# Fitting a Small Helical Protein to a Half-Greasy, Half-Polar Sheet

The target is a nuclear transport factor 2 family protein from Nocardia, and the site is the open face of its curved sheet together with part of a neighbouring helix. The chemical problem is that this surface has two characters. Phenylalanines, a tyrosine, valines and a tryptophan offer broad nonpolar ground, while an aspartate, an arginine, serines and exposed strand backbone want charge or hydrogen bonds. A binder has to satisfy both at once, with a limited number of side chains.

Everything below, structures and outcomes alike, comes from model predictions, and experiments could show different binding effects.

Target sequence: SELGFSTRAVHAGFDPEGRGHRGRDAIAAFWDKAIAATESIEFLFGDSFACGSEVAFTGLIRSTLGGHVIDAEGVFTYRVDEAGKIAALRAYWEVDRAMKTARPA

Starting binder sequence: DEEFDIDLDEDEEIDEEEFYELLEKVAEFLKEGKSKEANKLMKFLIKQSKKNPEFSELFFEFLIENSNQ

Computed backbone of the complex, before any changes:
Amino acid sequence: SELGFSTRAVHAGFDPEGRGHRGRDAIAAFWDKAIAATESIEFLFGDSFACGSEVAFTGLIRSTLGGHVIDAEGVFTYRVDEAGKIAALRAYWEVDRAMKTARPA
Amino acid sequence: DEEFDIDLDEDEEIDEEEFYELLEKVAEFLKEGKSKEANKLMKFLIKQSKKNPEFSELFFEFLIENSNQ
Repeated sequence: SELGFSTRAVHAGFDPEGRGHRGRDAIAAFWDKAIAATESIEFLFGDSFACGSEVAFTGLIRSTLGGHVIDAEGVFTYRVDEAGKIAALRAYWEVDRAMKTARPA
Repeated sequence: DEEFDIDLDEDEEIDEEEFYELLEKVAEFLKEGKSKEANKLMKFLIKQSKKNPEFSELFFEFLIENSNQ
């Protein structure tokens, strides 16, 4: 399986296979933990682009965590396989950049 | 192509069930390599999610539930 999230710094585009969470159970466990730790989570979309079986989105994921709001601006992609399932799920964002947006909710 | 059977009127309000079903339709278009159609529908869904921020959670749910094992 090629499923996973990539949480890379400015060089995420140079390692599209980057280390993330692989497989449905690992991805779900990650999101369950992230959701349990946050008061809210929202995707604020910019635009989208598609080619072949893959779509890319610009925008940010806005999270409220510990009374603070953090905006993880980035590029997010997913690719669908011949069975209609998401075979690759990637996120290109920079932790330092996101943390600089932190502010009281 | 330029012609969907689905009416993509931006003023039309859709509910959570319709939003999720249309996300499934995007995946069907991508599976078939119909990226132009997939993106047209995705742009419509993006506009809907800007009107109804709670749809963001449905998007995350869709990604998780439709991920390959």

The starting binder is a three-helix miniprotein. In its modelled complex, helix 1 places Leu30 by the target's Ser53, Glu54, Val55, Tyr78 and Val80. Helix 2 runs past the strand around Ser48, where binder Asn39 forms hydrogen bonds and binder Lys43 forms a salt bridge with target Asp47. Helix 3 sets Phe59, Phe60, Leu63 and Ile64 against the aromatic and aliphatic surface, and a short tail follows it. This is the first baseline. Each design below is compared with the baseline of its moment and replaces it only if predicted to be better.

1. The first design carries one mutation, Ser35Asn, on helix 2. Ser35 sits against the target's Ala50, Cys51 and Gly52. The sequence containing Ser35Asn is predicted to bind the target with about unchanged tightness, so the baseline stays as it was. Asn35 keeps all those neighbours, and its side chain adds a hydrogen bond to the backbone of Gly52. Meanwhile binder Asn39 loses its contact with Ala50, so the new bond may simply be offset by small losses nearby.

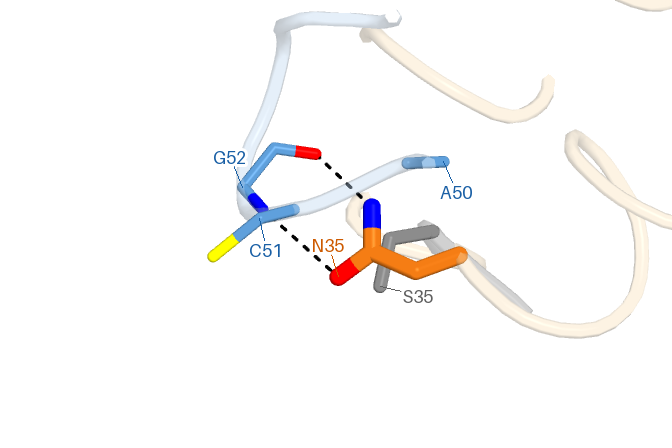
Ser35Asn in close-up, with the old side chain in gray, the new one in orange and target residues Ala50, Cys51 and Gly52 in blue. Throughout, dashed lines are the polar contacts of just the one model drawn; the discussion ignores those that don't recur across predictions.

2. Next comes Met42Ala, also on helix 2. Met42 faces the target's Ser48, Val55 and Phe57 but makes only marginal contact with them. My guess, following the prediction, is that Met42Ala strengthens binding, and Ala42 becomes part of the baseline. The small alanine now rests against Phe57, and binder Ile46 gains contacts with Asp47 and Phe57. Trimming a long side chain that was doing little may give its neighbours more room, although binder Leu30 and Phe59 each lose a contact in the exchange.

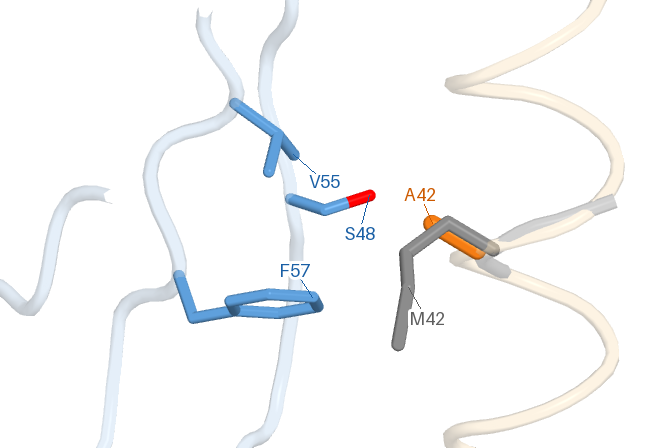
Met42Ala beside target residues Ser48, Val55 and Phe57.

3. This design combines Leu30Ala on helix 1 with Gln69Ala in the tail. Leu30 lies against the target's Ser53, Glu54, Val55 and Val80, and Gln69 against Arg24. Together, Leu30Ala and Gln69Ala are likely a setback by the model's prediction, and the baseline is kept. Ala30 reaches only Ser53, while Ala69 leaves Arg24 for Lys85. Alanine is probably too short to cover the nonpolar patch that leucine covered, but the pair was tested together, so the loss can't be assigned to either mutation.

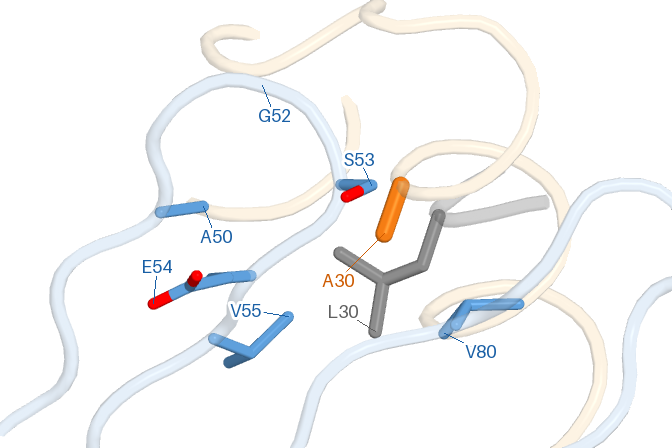
Leu30Ala, with target residues Ala50, Gly52, Ser53, Glu54, Val55 and Val80.

4. Gly33Pro, in the loop between helices 1 and 2, is paired with Gln69Ile in the tail. Gly33 lies near the target's Gly52 with little real contact, and Gln69 rests on Arg24. For this variant the predicted affinity is at parity, and the baseline does not change. Pro33 now meets Gly52 and Ser53, and Ile69 still rests on Arg24. Binder Leu30 gains Tyr78 while Lys31 loses Ala83. The contacts offer no clear reason for a shift either way, which agrees with the result.

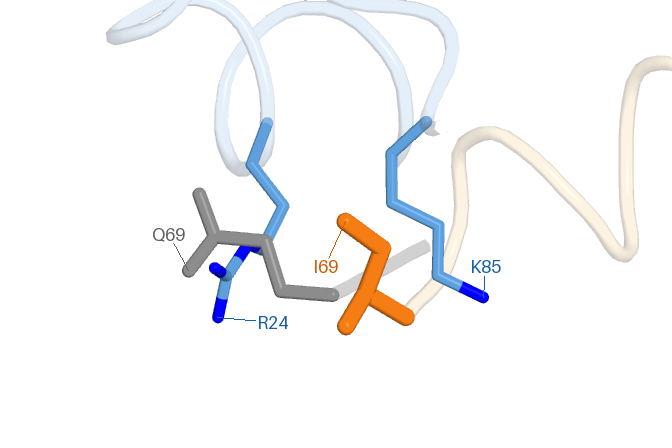
Gln69Ile near target residues Arg24 and Lys85, with the old binder laid onto the new pose.

5. Asn39Leu on helix 2 is combined with Ser67Trp in the tail. The side chain of Asn39 hydrogen-bonds to Ser48 and to the backbone of Phe49, and it also touches Phe49 and Ala50. Ser67 has only slight contact around Arg24, Ile27, Trp31 and Ile86. The sequence containing both mutations is predicted to bind the target much more loosely, and the baseline stays. Trp67 spreads widely, from Ser1, Glu2 and Leu3 to Ile27 and the strand from Ile86 to Leu89. Leu39 has nonpolar contacts, but its side chain cannot hydrogen-bond, and binder Lys43 also loses its salt bridge with Asp47. The polar losses may outweigh the added surface, though the two mutations aren't separated.

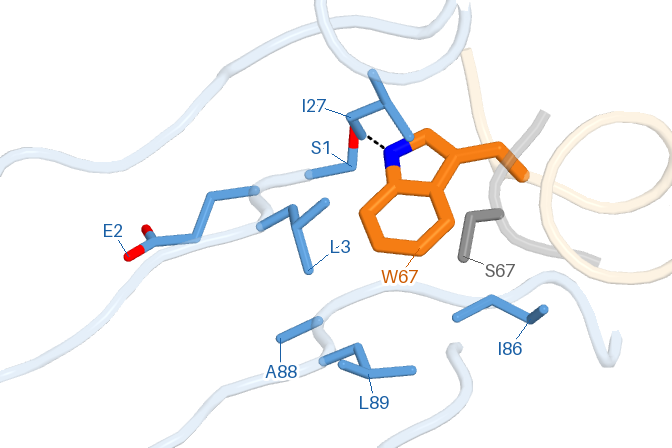
Ser67Trp with target residues Ser1, Glu2, Leu3, Ile27, Ile86, Ala88 and Leu89.

6. Here both mutations are on helix 1: Ala27Val and Leu30Phe. Ala27 is at the fringe, close to the target's Val80 and Gly84, while Leu30 covers Ser53, Glu54, Val55 and Val80. My guess from the prediction is that the pair weakens binding severely, so the baseline remains. The model settles on no reliable placement for this variant, which leaves no new contacts to read. Both replacements are bulkier than the originals, and a crowded helix 1 is one possible reason.

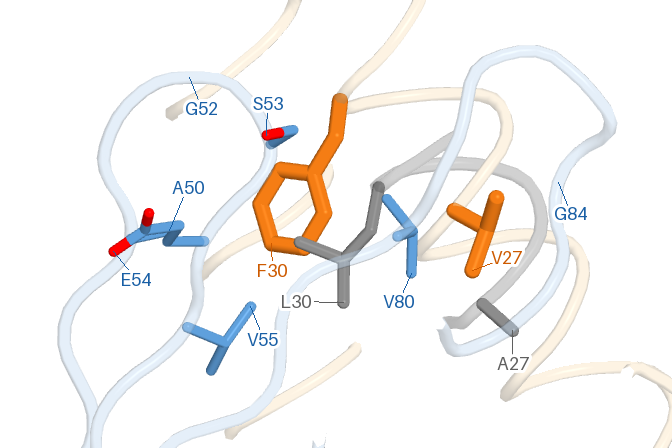
Leu30Phe and Ala27Val, with target residues Ala50, Gly52, Ser53, Glu54, Val55, Val80 and Gly84.

7. Lys50Ser, near the end of helix 2, is joined by Ser67Leu in the tail. Lys50 brushes the target's Phe45 and Gly46, and Ser67 has slight contact with Arg24, Ile27, Trp31 and Ile86. Lys50Ser with Ser67Leu is likely an improvement, by prediction, and both mutations enter the baseline. Ser50 makes no lasting contact. Leu67 lies against Ala9, Arg24, Ile27 and Ile86, and its backbone hydrogen-bonds to Arg24. A nonpolar side chain suits the isoleucines here, so Leu67 is the more plausible contributor, but the pair was not split.

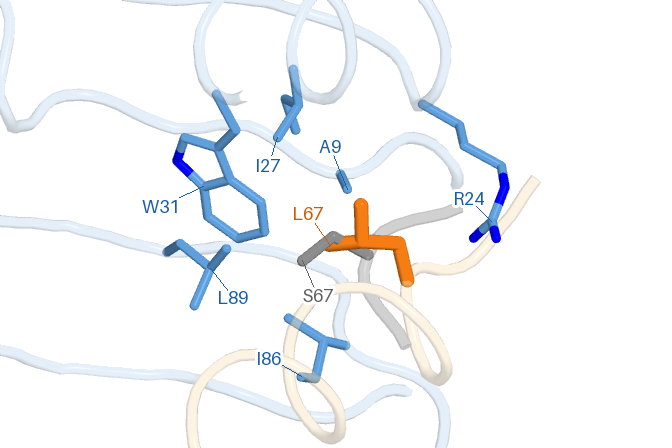
Ser67Leu among target residues Ala9, Arg24, Ile27, Trp31, Ile86 and Leu89.

8. A single mutation, Leu30Arg, returns to helix 1. In the current baseline Leu30 touches Ser53, Glu54, Val55, Tyr78 and Val80 of the target. For this variant the predicted affinity shows a large loss, and the baseline holds. The model finds no dependable pose, so there are no new contacts to compare. Since nothing else changed, the predicted effect belongs to this mutation. A likely reason is that a charged side chain is a poor match for the valines and tyrosine, even with Glu54 close by.

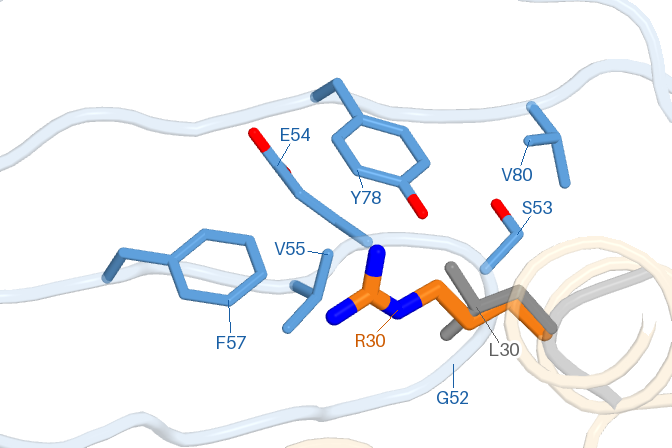
Leu30Arg laid onto the earlier design's pose, with target residues Gly52, Ser53, Glu54, Val55, Phe57, Tyr78 and Val80.

9. Three mutations arrive together: Asn39His, Ala42Met and Leu67Ser, the last two restoring starting residues. Asn39 hydrogen-bonds to Ser48 and to the backbone of Ser48 and Phe49, Ala42 touches Phe57, and Leu67 covers Ala9, Arg24, Ile27 and Ile86. The sequence containing all three is predicted to bind the target far more loosely, and the baseline is unchanged. His39 keeps its bonds at Ser48 but loses Phe49 and Ala50. Met42 reaches Phe57 and Tyr78, Ser67 keeps only Arg24, and binder Lys43 loses its salt bridge with Asp47. Short, polar serine probably can't replace leucine's nonpolar cover, but the share of each mutation is unknown.

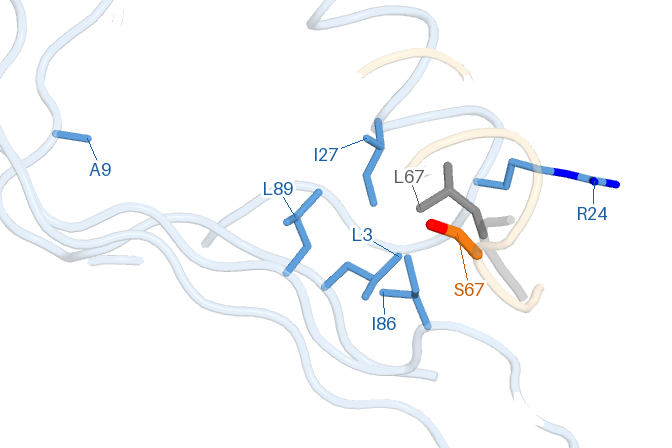
Leu67Ser with target residues Leu3, Ala9, Arg24, Ile27, Ile86 and Leu89.

10. Phe60Ile and Glu65Asp on helix 3 are tested with Gln69Asp in the tail. Phe60 lies against the target's Trp31 and Phe43, Glu65 is just within reach of Arg24 and Lys85, and Gln69 has slight contact with Arg8. My guess, in line with the prediction, is that this trio strengthens binding, and all three mutations join the baseline. Ile60 meets Trp31, Ile35, Ile41 and Phe43, Asp65 remains marginal, and Asp69 forms a salt bridge with Arg24. Opposite charges at that last pair offer a sensible reason, though Ile60 may matter as much.

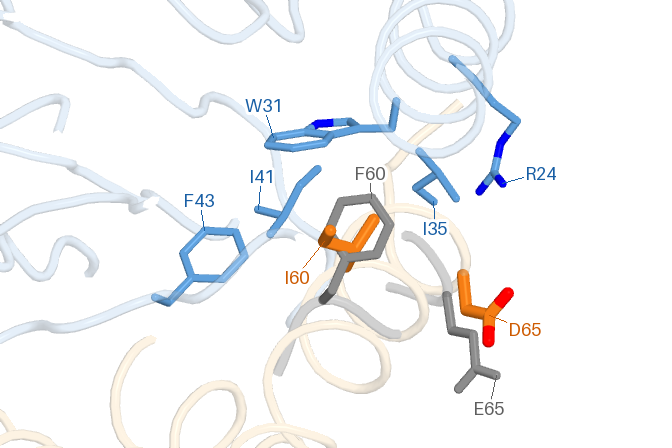
Phe60Ile and Glu65Asp with target residues Arg24, Trp31, Ile35, Ile41 and Phe43.

11. Leu30Glu on helix 1 is combined with Asp69Tyr in the tail. Leu30 covers Ser53, Glu54, Val55 and Val80, and Asp69 holds its salt bridge with Arg24. Leu30Glu with Asp69Tyr is likely a serious setback, by prediction, and the baseline stays. Glu30 still meets Ser53, Val55 and Tyr78, and Tyr69 rests on Arg24 without the salt bridge. Glutamate brings a negative charge to a largely nonpolar patch that already has an acidic neighbour in Glu54, which may be part of the cost. The two changes can't be told apart.

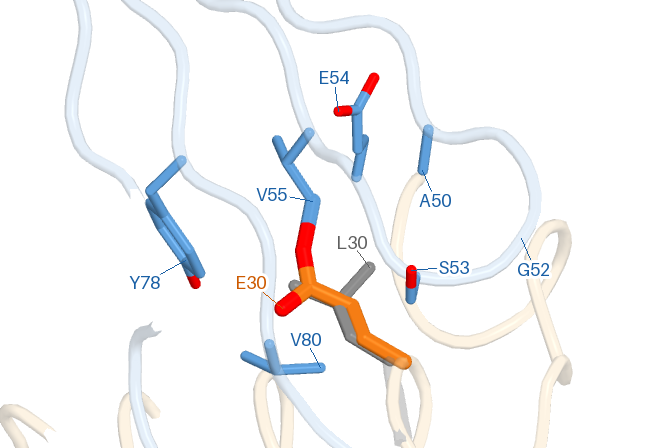
Leu30Glu with target residues Ala50, Gly52, Ser53, Glu54, Val55, Tyr78 and Val80.

12. Leu30Gln and Lys31Met sit side by side on helix 1. Leu30 has the same neighbours as before, and Lys31 touches the target's Gly84. For this variant the predicted affinity shows a loss, so the baseline stands. Gln30 hydrogen-bonds to Tyr78 and to the backbone of Ser53, and keeps contact with Val55 and Val80. Met31 extends over Glu82, Ala83 and Gly84. Those gains look good on paper, yet binder Asn39 loses its bond to the backbone of Ser48. Polar glutamine may be a weaker match than leucine for the valines, but the contacts don't settle it.

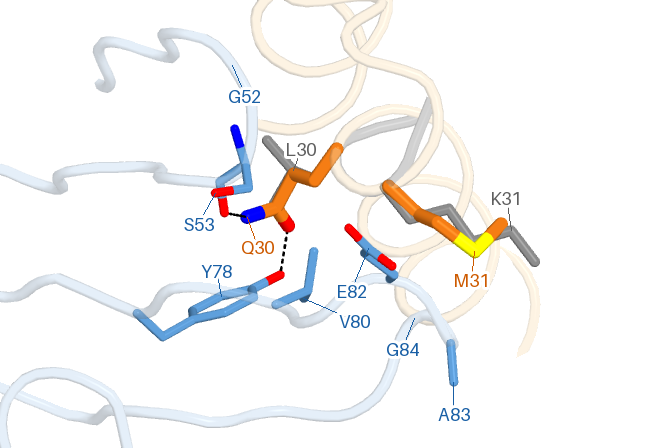
Leu30Gln and Lys31Met with target residues Gly52, Ser53, Tyr78, Val80, Glu82, Ala83 and Gly84.

13. This design carries Lys31Phe on helix 1, Phe59Trp on helix 3 and Asp69Ile in the tail. Lys31 touches Gly84, Phe59 touches Phe43 and Tyr78, and Asp69 pairs with Arg24. The sequence containing these three mutations is predicted to bind the target more loosely, and the baseline is kept. Phe31 gains Glu82 and Ala83, and Trp59 meets Phe43, Phe45 and Phe57. Ile69 still contacts Arg24 but, being uncharged, cannot keep the salt bridge. That may explain some of the loss, with the other two mutations still in question.

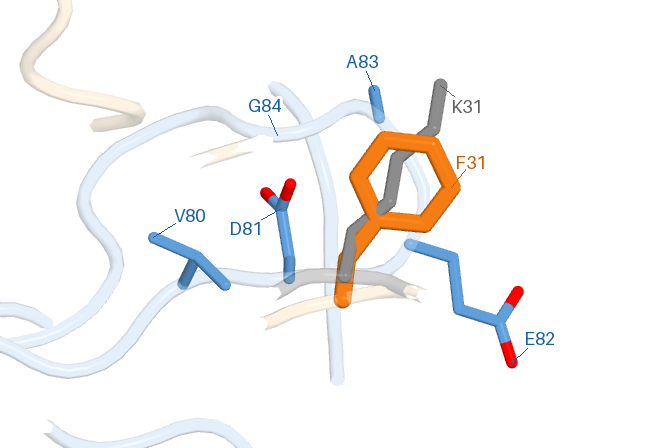
Lys31Phe with target residues Val80, Asp81, Glu82, Ala83 and Gly84.

14. Asn39Arg and Ala42Tyr on helix 2 are combined with Leu63Phe on helix 3. Asn39 makes its hydrogen bonds at Ser48 and Phe49, Ala42 touches Phe57, and Leu63 lies against Tyr78, Ile86 and Leu89. My guess, as the model predicts, is that the trio weakens binding by a wide margin, and the baseline remains. Arg39 contacts only Ser48, Tyr42 reaches Phe57 and Tyr78, and Phe63 keeps the same neighbours as leucine. Binder Lys43 loses its salt bridge with Asp47. Larger side chains on helix 2 may disturb that polar cluster, but the trio doesn't show which one is responsible.

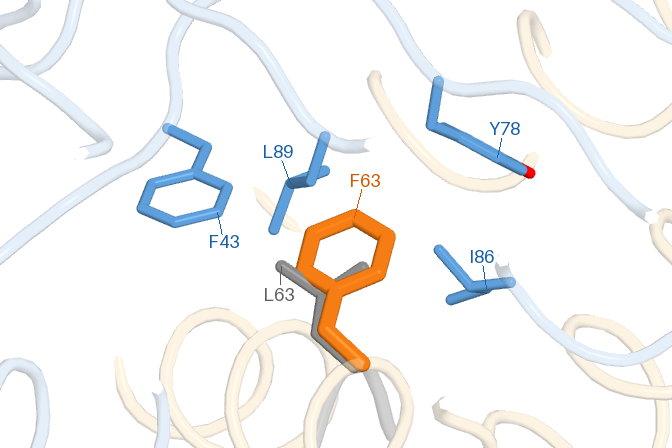
Leu63Phe with target residues Phe43, Tyr78, Ile86 and Leu89.

15. One mutation falls on each helix: Leu30Val, Ile46Tyr and Ile64Gly. Leu30 covers its usual patch, and Ile46 lies against Phe45, Gly46, Asp47 and Phe57. Ile64 touches Ala28 and Trp31, and its backbone hydrogen-bonds to Arg24. The combination is likely a major setback, by prediction, and the baseline is retained. No trustworthy pose emerges, so the new side chains can't be placed. Glycine has no side chain to offer Trp31, which may contribute, but the blame can't be divided among the three.

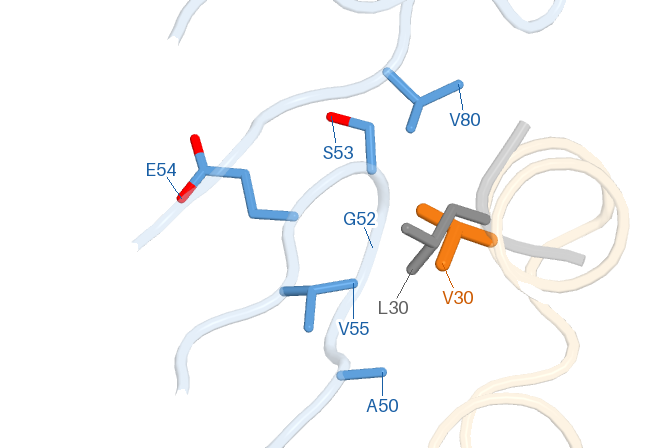
Leu30Val with target residues Ala50, Gly52, Ser53, Glu54, Val55 and Val80.

16. Asn39Lys on helix 2 is paired with Ile60Thr on helix 3. Asn39 hydrogen-bonds around Ser48 and Phe49, and Ile60 touches Trp31, Ile35, Ile41 and Phe43. For this variant the predicted affinity shows a loss, and the baseline does not move. Lys39 contacts Ser48 and Phe49 but bonds to Ser48 only through its backbone, while Thr60 keeps Trp31 alone. Threonine is smaller and more polar than isoleucine, a plausible reason for the lost nonpolar contact, though Lys39 could be equally at fault.

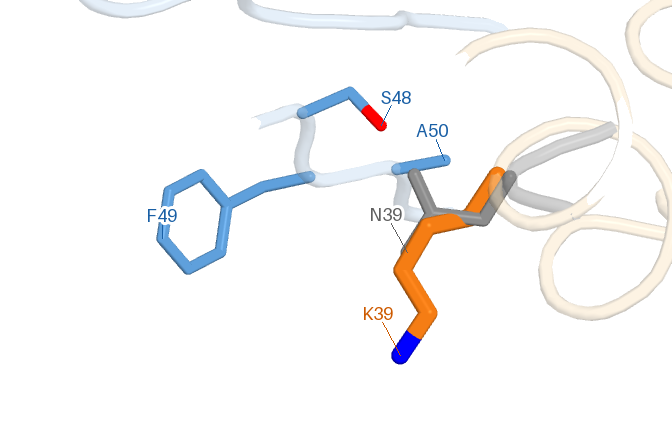
Asn39Lys with target residues Ser48, Phe49 and Ala50.

17. Ser49Val stands alone on helix 2. Ser49 is at the edge of the interface, with only a light touch on the target's Phe43. The sequence containing Ser49Val is predicted to bind the target with about unchanged tightness, so the baseline stays. Val49 has the same light touch. Elsewhere binder Leu30 gains Tyr78 and Phe59 gains Phe57, while Ala42, Ile60 and Ile64 each lose a contact. A side chain this peripheral probably has little influence in either form.

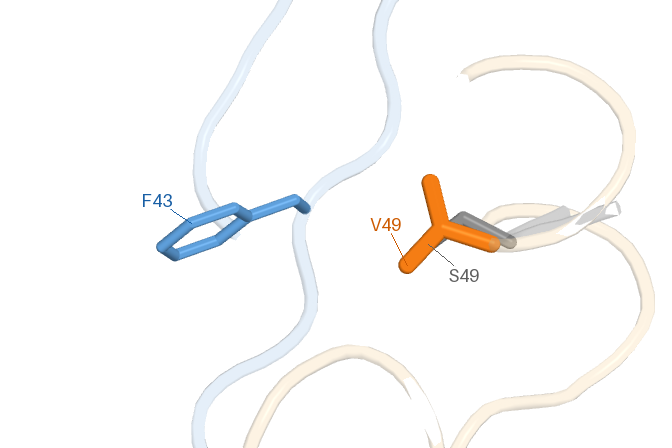
Ser49Val beside target residue Phe43.

18. Lys43Glu on helix 2 comes with Asp65Pro on helix 3 and Leu67Met in the tail. Lys43 forms the salt bridge with Asp47 and hydrogen-bonds to the backbone of Ser48, Asp65 is marginal, and Leu67 touches Arg24, Ile27 and Ile86. My guess, again following the prediction, is that this trio weakens binding, and the baseline is unchanged. Glu43 has only faint contact with Ser48, Pro65 is as marginal as before, and Met67 keeps its backbone bond to Arg24 but touches only Ile27. Glutamate and Asp47 are both negative, so repulsion is a likely part of the loss, alongside whatever the other two add.

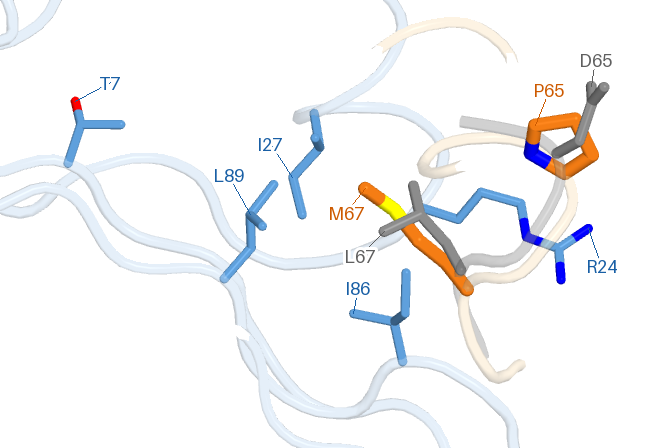
Leu67Met and Asp65Pro with target residues Thr7, Arg24, Ile27, Ile86 and Leu89.

The overall best is therefore the tenth design, which combines Met42Ala, Lys50Ser, Ser67Leu, Phe60Ile, Glu65Asp and Gln69Asp. It is predicted to bind far better than the starting binder, and its modelled interface is confident.

Best binder sequence: DEEFDIDLDEDEEIDEEEFYELLEKVAEFLKEGKSKEANKLAKFLIKQSSKNPEFSELFIEFLIDNLND

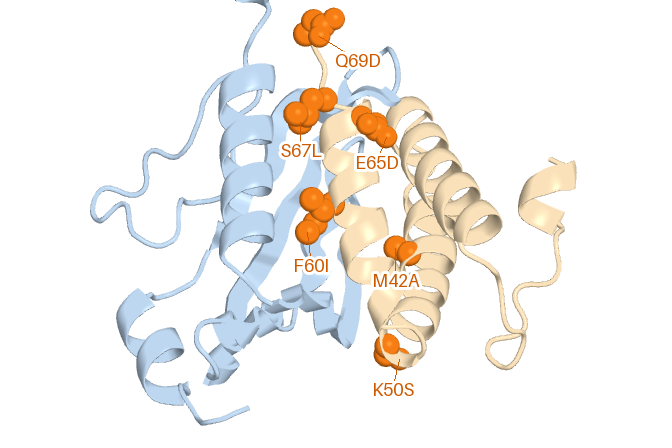
The whole final complex, with the target in pale blue, the binder in pale orange and the side chains that differ from the start as orange spheres.

What does this target want from a binder? On helix 1, the predictions favor leucine at position 30, against Ser53, Glu54, Val55 and Val80. Every substitute tried there came out worse, whether smaller, larger, polar or charged, although only arginine was tested alone. Lys31 is best left in place for now: methionine and phenylalanine gained contacts there, but in designs that lost predicted affinity.

On helix 2, the predictions favor polar chemistry around Ser48 and Asp47. Asn39 supplies hydrogen bonds, and designs replacing it with leucine, histidine, arginine or lysine all fell behind, always with other mutations present. Lys43 should stay positive opposite Asp47. Position 42 favors small alanine, with Ile46 beside it on Phe45 and Phe57. Positions 35 and 49 look tolerant.

On helix 3 and the tail, the predictions favor nonpolar side chains at 59, 60, 63 and 64, with isoleucine at 60 facing Trp31, Ile35, Ile41 and Phe43. Leucine at 67 suits Ile27 and Ile86, and aspartate at 69 suits Arg24, though both arrived alongside other changes. What to avoid is charge in the Leu30 patch, negative charge facing Asp47, and extra bulk on helix 2. Added contact alone is no guide either, since several designs gained surface and were still predicted to bind less well.